# Fitting a minibinder to a grass DJ-1/PfpI protein

A tryptophan near the N terminus marks one side of the binding site on this target, a DJ-1/PfpI domain-containing protein from the grass family, Poaceae. The site continues along a β-strand to a helix and the C-terminal tail.

Target sequence, possibly one domain of the protein: MTVDWADIDVDDYECVVVPNGRSPELLVTKEEAVALVAKFAAKGEVVGSINQGHLVLAAAGLLKGKRCAGRVPMRVISNLTGAVGVEPEGAVTDGKLVTAASWPDLAEFIAHLVDLLGITVSF

Starting minibinder, 65 residues: PSKRILILSPDDGLYVFRDDGGSSTGEVLRRPDGDEDSESARFVRALRAYVKSLEAFDEFMRRFQ

Predicted starting complex, target first:
Amino acid sequence: MTVDWADIDVDDYECVVVPNGRSPELLVTKEEAVALVAKFAAKGEVVGSINQGHLVLAAAGLLKGKRCAGRVPMRVISNLTGAVGVEPEGAVTDGKLVTAASWPDLAEFIAHLVDLLGITVSF
Amino acid sequence: PSKRILILSPDDGLYVFRDDGGSSTGEVLRRPDGDEDSESARFVRALRAYVKSLEAFDEFMRRFQ
């Protein structure tokens, strides 16, 4: 069964992630994808992105006033859209926003995300 | 309670990772256009592997308390 973007109810989720790759360049041109990410943020849910995935967050206005992680050119785009501190490496959590600079930072990104969401820690 | 993570795919795909406090699953809600979006799929695999390693570590700690 295929679910349409319009059928996504943000209340069914605790988090949305936009991964890295050339793919966010196409995704950012889709108004429904940008709007969906903005809805997650508006509901106070966790939003994550890796490197070029930041394009979607920037388009949704989510980097304004936030600390994040991003490599060039995402550092430039993040600053232009209002980020107040962009780390060139690693992962950064700022409130409900989790960002990572690049694929080498994937493990750190996931650790930040899992910790923020409270996944699978019993001690 | 369960945690659901929506993962966006550039090829119009949607993936879900769900964790139920000790078990986890990955689901495809909307298949990407074309054969596969390797970046989104790679992320889901990495996330699942990470969560499984936490589950395994937690099991180890309980056994060797």
């Amino acid at each position: 069964m295929t679910v349409d973007w319009a059928d996504i109810d943000v209340d069914d989720y605790e988090c949305v992630v936009v991964p890295n790759g050339r793919s966010p360049e196409l995704l950012v041109t889709k108004e429904e994808a940008v709007a969906l990410v903005a809805k997650f943020a508006a509901k106070g849910e966790v939003v994550g992105s890796i490197n070029q995935g930041h394009l979607v967050l920037a388009a949704a206005g989510l980097l304004k006033g936030k600390r994040c992680a991003g490599r060039v050119p995402m550092r430039v785009i993040s600053n232009l859209t209002g980020a107040v501190g962009v780390e060139p490496e690693g992962a950064v959590t700022d409130g409900k926003l989790v960002t990572a600079a690049s694929w080498p930072d994937l493990a750190e990104f996931i650790a930040h995300l899992v910790d923020l969401l409270g996944i699978t820690v019993s001690f | 309670p369960s945690k659901r993570i929506l993962i966006l795919s550039p090829d119009d795909g949607l993936y879900v990772f769900r964790d139920d406090g000790g078990s986890s699953t990955g689901e495809v809600l909307r298949r990407p256009d074309g054969d596969e979006d390797s970046e989104s799929a790679r992320f889901v695999r990495a996330l699942r592997a990470y969560v499984k390693s936490l589950e395994a570590f937690d099991e180890f700690m309980r056994r060797f308390q």

The binder's first strand pairs with the target's backbone from Glu14 to Val17, while its helix lies against the target helix spanning Leu106 to Val114. All structures and shifts in binding described here are computed, and none has been checked by measurement. Each trial mutates the baseline, the best binder so far, beginning with the starting design.

## Trial 1

Q: What does Leu6Met do in the binder's first strand?

A: It ranks worse. Leu6 nestles against target Tyr13, Val16 and Phe40, and its backbone pairs with Cys15 and Val17. With methionine, the binder cannot be placed reliably. A flexible, unbranched chain may fill this hydrophobic pocket less snugly.

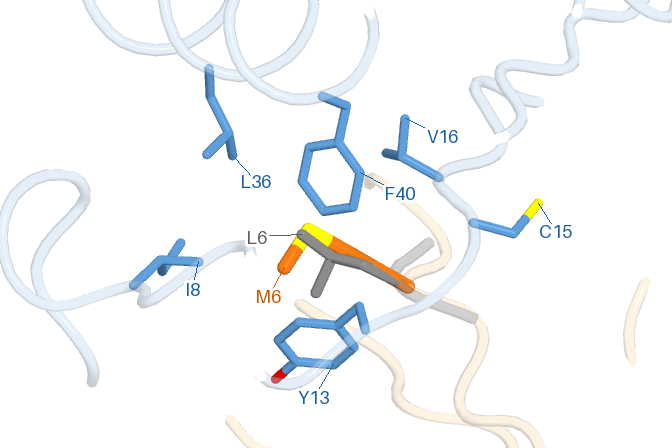
Leu6Met, with the old side chain gray, the new one orange, and target residues including Tyr13, Val16 and Phe40 blue. Each close-up shows one of several predicted models, with close polar atoms joined by dashes; the text counts only contacts that most of the models share.

## Trial 2

Q: How does Leu8Glu + Tyr50Thr, in the first strand and helix, fare?

A: Predicted affinity is lower. Binder Leu8 touches target Trp5, Val16 and Val18, while Tyr50 covers target Ile110, Ala111 and Val114. The variant's placement is uncertain. Burying a charge or shrinking the aromatic cover could each be responsible.

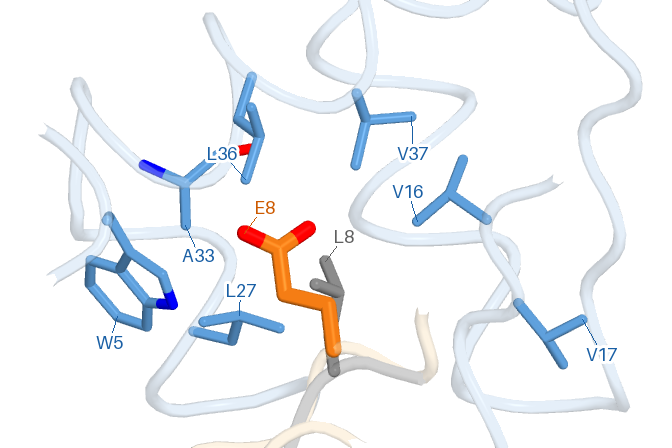
Leu8Glu near target Trp5, Val16 and Leu36.

## Trial 3

Q: What is the effect of Leu6Val in the first strand?

A: It is predicted to weaken binding, and no dependable complex emerges. Valine suits β-strands, but it is shorter than leucine and may not reach target Tyr13 and Phe40. Hydrophobicity alone seems insufficient here.

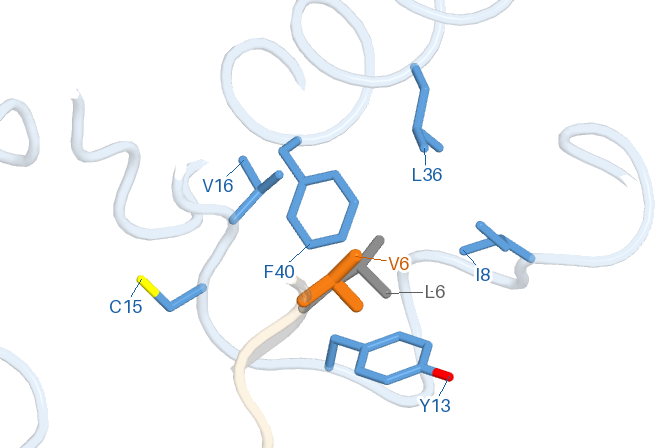
Leu6Val among target Tyr13, Val16 and Phe40.

## Trial 4

Q: Where does Gly13Val + Val16Phe + Glu39Leu, in the second strand and helix, rank?

A: It ranks worse, with no clear binding position. In the baseline, Gly13 has no lasting target contact, Val16 meets target Tyr13, and Glu39 rests on target Asn20 and Gly21. Extra bulk might distort the strand, or leucine might suit that polar loop poorly.

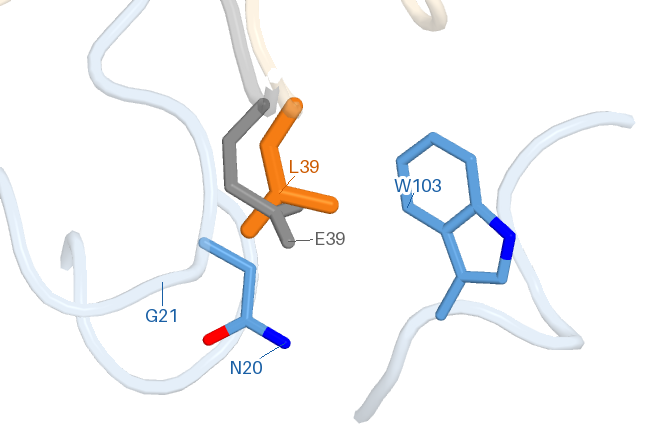
Glu39Leu beside target Asn20, Gly21 and Trp103.

## Trial 5

Q: What follows from Ile5Arg + Glu39Arg + Leu54Met, in the first strand and helix?

A: Predicted affinity is far lower. Binder Ile5 lies against target Cys15 and Leu117, Glu39 meets the target's Asn20 loop, and Leu54 grazes target Val114 and Ile119. The variant cannot be docked with confidence. Arginine's charge in the hydrophobic spot at position 5 is a plausible cause, but is not tested alone.

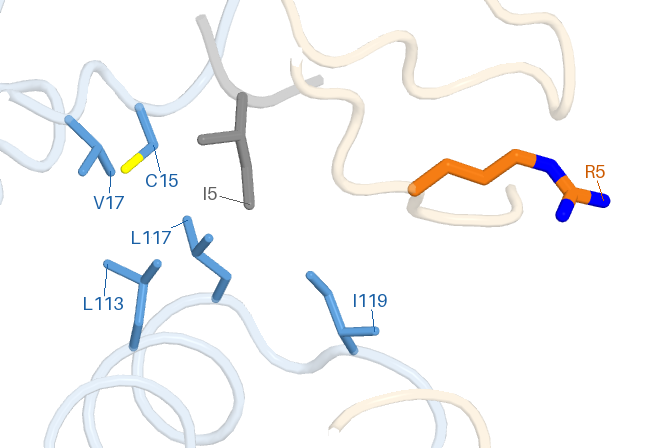
Ile5Arg, overlaid on the baseline's pose, near target Cys15, Leu113 and Leu117.

## Trial 6

Q: How does Phe43Tyr in the helix compare with the baseline?

A: It is less likely to bind, by the model. Phe43 sits among target Val17, Pro19, Ile50, Leu106, Phe109 and Ile110. Tyrosine adds only a hydroxyl, yet the modelled arrangement becomes unreliable. This nonpolar pocket probably lacks the room or the hydrogen-bond partner that the hydroxyl needs.

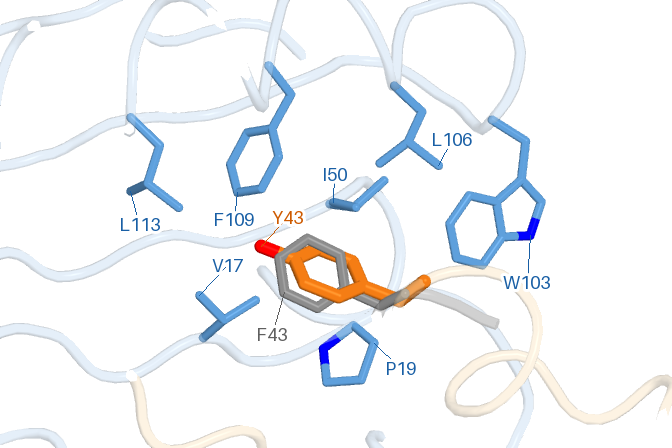
Phe43Tyr among target Val17, Pro19, Ile50, Leu106 and Phe109.

## Trial 7

Q: What happens with Ile5Gly in the first strand?

A: The predicted effect is negative, and the binder's position is unresolved. Glycine removes the side chain that meets target Cys15 and Leu117. Its flexible backbone may also loosen the strand that pairs with the target.

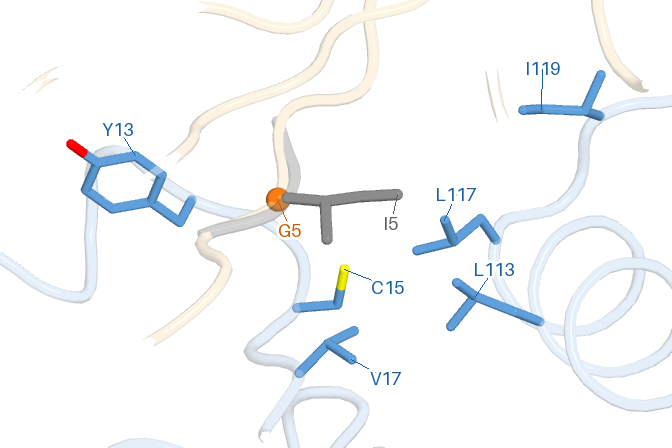
Ile5Gly near target Cys15, Val17 and Leu117.

## Trial 8

Q: How does the first strand respond to Leu6Trp?

A: The variant ranks worse and has no trustworthy fit. The large indole ring may crowd target Tyr13, Val16 and Phe40, where leucine sits. Together with the methionine and valine results, this suggests a pocket selective for both size and shape.

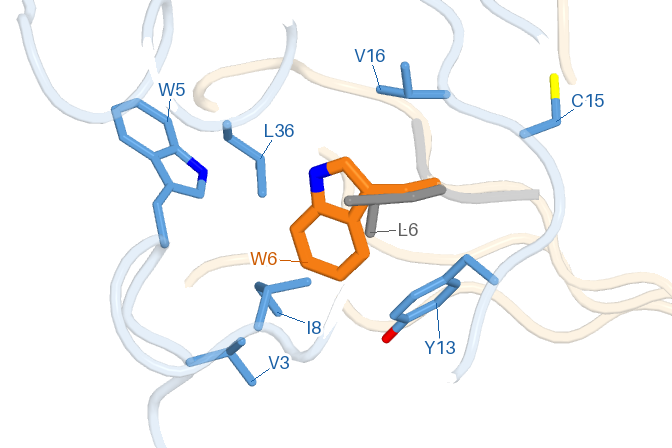
Leu6Trp near target Trp5, Ile8, Tyr13 and Val16.

## Trial 9

Q: What does Asp12Phe do in the binder's second strand?

A: It is predicted to weaken binding. The aspartate hydrogen-bonds to target Trp5, which a phenylalanine side chain cannot do in the same way. Losing that bond or adding a bulky ring may matter, but the new complex is too uncertain to tell.

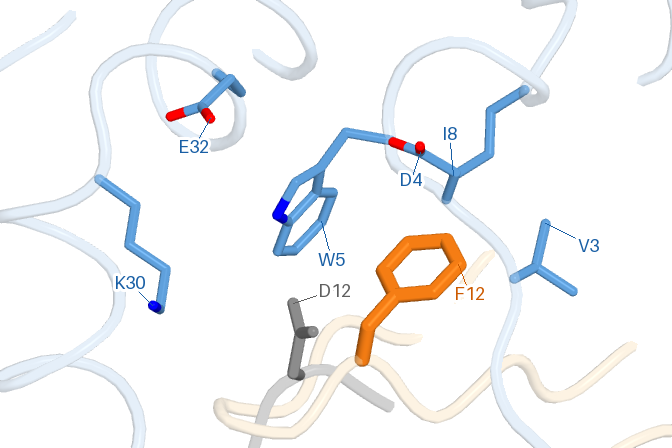
Asp12Phe near target Trp5, Lys30 and Glu32.

## Trial 10

Q: What does Arg31Pro do in the loop after the third strand?

A: It is predicted to strengthen binding. Arg31 has no persistent target contact, whereas proline brushes target Thr2. Binder Asp12 also gains a backbone hydrogen bond with target Trp5. Proline may stiffen the loop beside binder Leu29 and Arg30, which hold the target's N terminus. Arg31Pro joins the baseline.

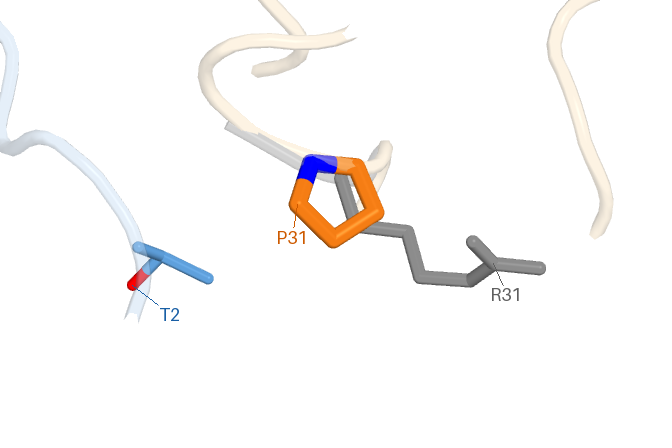
Arg31Pro beside target Thr2.

## Trial 11

Q: How does Arg4Lys in the first strand fare?

A: Predicted affinity is lower. Lysine keeps the contact with target Tyr13 and the backbone bonds with Glu14, but loses arginine's hydrogen bond to the backbone of target Asp12. The binder's own Asp12 also loses its backbone bond with target Trp5. Since charge is unchanged, arginine's reach and guanidinium group probably matter.

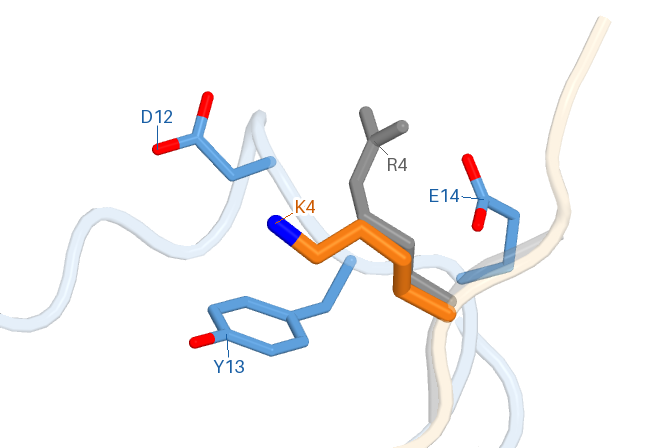
Arg4Lys alongside target Asp12, Tyr13 and Glu14.

## Trial 12

Q: Where does Leu8Ile + Asp12Asn + Phe57Leu, spanning the sheet and helix, rank?

A: It ranks better. Binder Ile8 keeps target Trp5, Val16 and the backbone pairing with Val17, while exchanging Val18 for Leu36. Asn12 gives up the bond with target Trp5 and leans on target Lys30. Leu57 still meets target Phe123.

Elsewhere, binder Pro10 gains contact with target Pro19, Asn20 and Gly21, while Glu39 loses its hold on target Trp103. The β-branched isoleucine may seat the strand and adjoining loop better, although no mutation can be credited separately. All three carry forward.

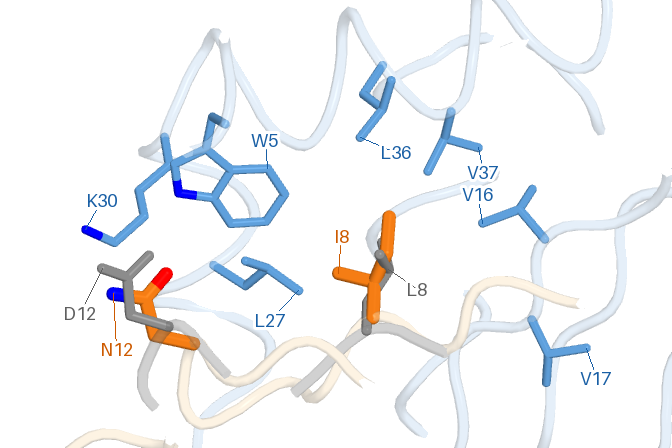
Leu8Ile + Asp12Asn near target Trp5, Val16, Lys30 and Leu36.

## Trial 13

Q: What is the effect of Pro10Leu in the loop after the first strand?

A: The predicted effect is strongly negative. Proline fits against target Val18 through Gly21, plus Pro24. Leucine instead meets target Ser23, Leu26 and Leu27. Binder Glu39 regains its hydrogen bond and packing with target Trp103, evidently without compensating. Proline's compact, rigid ring probably shapes the turn to match the target loop.

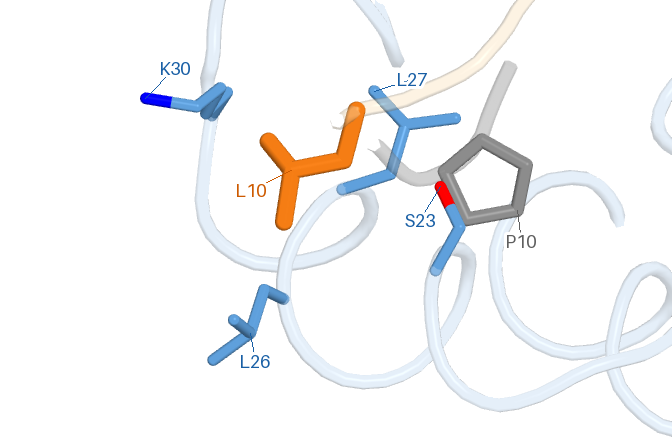
Pro10Leu near target Ser23, Leu26 and Leu27, with the baseline overlaid on the variant's pose.

## Trial 14

Q: What happens with Arg30Ile + Glu39Pro, in the third strand and helix?

A: The design is far less likely to bind, by the model, and finds no convincing position. Isoleucine cannot keep Arg30's salt bridge to target Asp4. Proline replaces a glutamate that touches target Asn20 and may disturb the helix. Either could contribute.

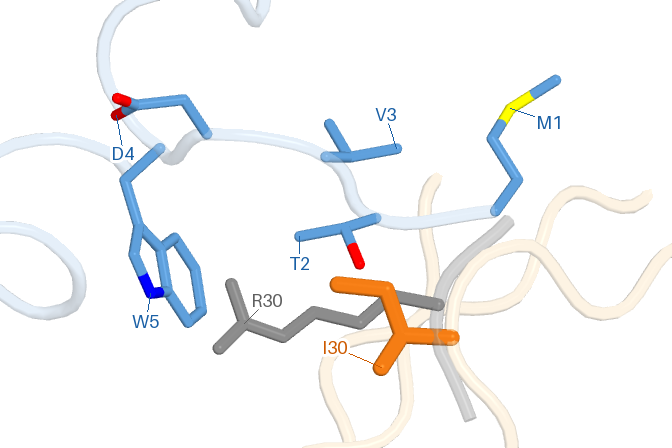
Arg30Ile beside target Thr2, Val3 and Asp4.

## Trial 15

Q: How does Ser2Lys + Ile8Asn + Asp19Trp, in the N-terminal loop and sheet, compare?

A: It ranks far worse, leaving the new contacts uncertain. In the baseline, Ser2 skims target Glu14, Ile8 nests against target Trp5, Val16 and Leu36, and Asp19 touches target Ile119. As in trial 2, a polar residue at position 8 is suspect, but accompanying mutations again cloud the cause.

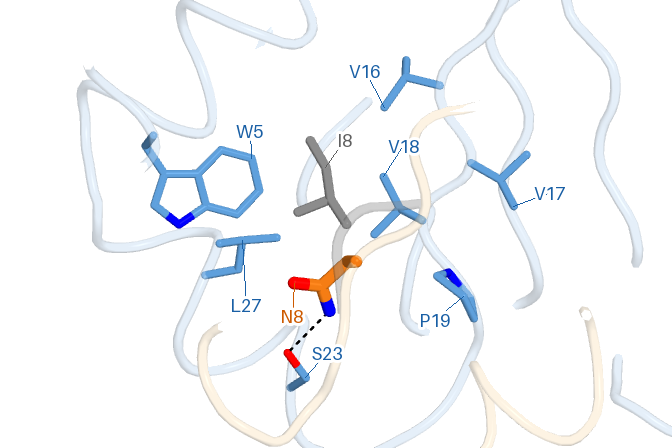
Ile8Asn near target Trp5, Val16 and Val18.

## Trial 16

Q: What follows from Asp35Pro + Ser38Asp in the loop before the helix?

A: Predicted affinity is higher. Neither original residue contacts the target consistently. Pro35 only grazes target Arg22, and Asp38 still has no regular partner there, so contacts do not explain the gain. Proline might restrain the loop, and aspartate might stabilize the helix's N-terminal end. Both enter the baseline.

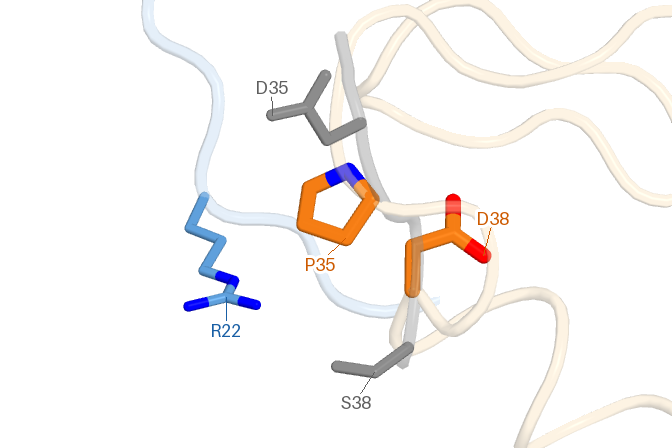
Asp35Pro + Ser38Asp with target Arg22.

## Trial 17

Q: How does Pro10Leu + Asp33Glu + Ser53Asn, in the loops and helix, fare?

A: It is predicted to weaken binding greatly and is not kept. Pro10 lies along target Val18 through Gly21, whereas leucine touches Gly21 and Leu27. Binder Ile8 also picks up target Leu27. Binder positions 33 and 53 make no sustained target contact before or after. Pro10Leu is the likeliest cause, given its effect alone in trial 13.

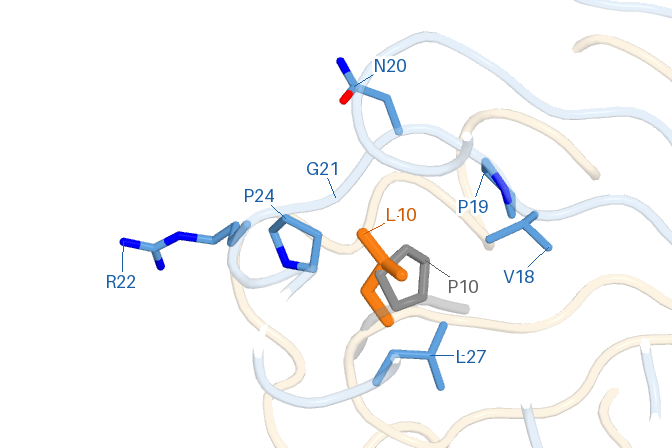
Pro10Leu near target Pro19, Asn20, Gly21 and Leu27.

## What this target wants from a binder

The best design comes from trial 16 and carries Leu8Ile + Asp12Asn + Arg31Pro + Asp35Pro + Ser38Asp + Phe57Leu. It ranks far better than the start, and its interface is predicted with confidence.

Final sequence: PSKRILIISPDNGLYVFRDDGGSSTGEVLRPPDGPEDDESARFVRALRAYVKSLEALDEFMRRFQ

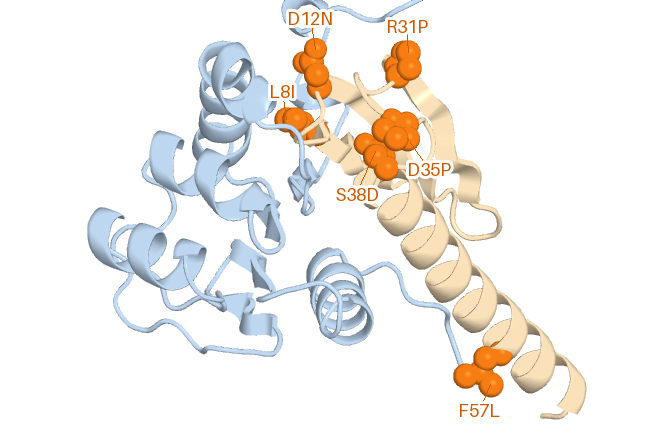
The whole final complex, with the target pale blue, the binder pale orange, and side chains that differ from the start as orange spheres.

The predictions favor a binder strand paired with target Glu14 to Val17 and lined with closely fitting side chains. They prefer arginine at position 4, isoleucine at 5, leucine at 6, and a branched hydrophobic residue at 8, facing target Trp5. Proline at 10 then follows the target loop.

On the binder helix, they favor phenylalanine at 43 in the nonpolar pocket. The best model also keeps Tyr50 against the target helix, Leu57 and Met61 against target Phe123, and Arg30 paired with target Asp4, though none of these is tested alone. Proline is favored at loop position 31, as is the combination of Pro35 and Asp38, possibly for rigidity.

The predictions argue against reshaping binder Leu6, removing the side chain at 5, adding a hydroxyl at 43, or placing lysine at 4, leucine at 10 or phenylalanine at 12. Less directly, they also discourage polar or charged side chains at 5 and 8, where the target offers a hydrophobic surface.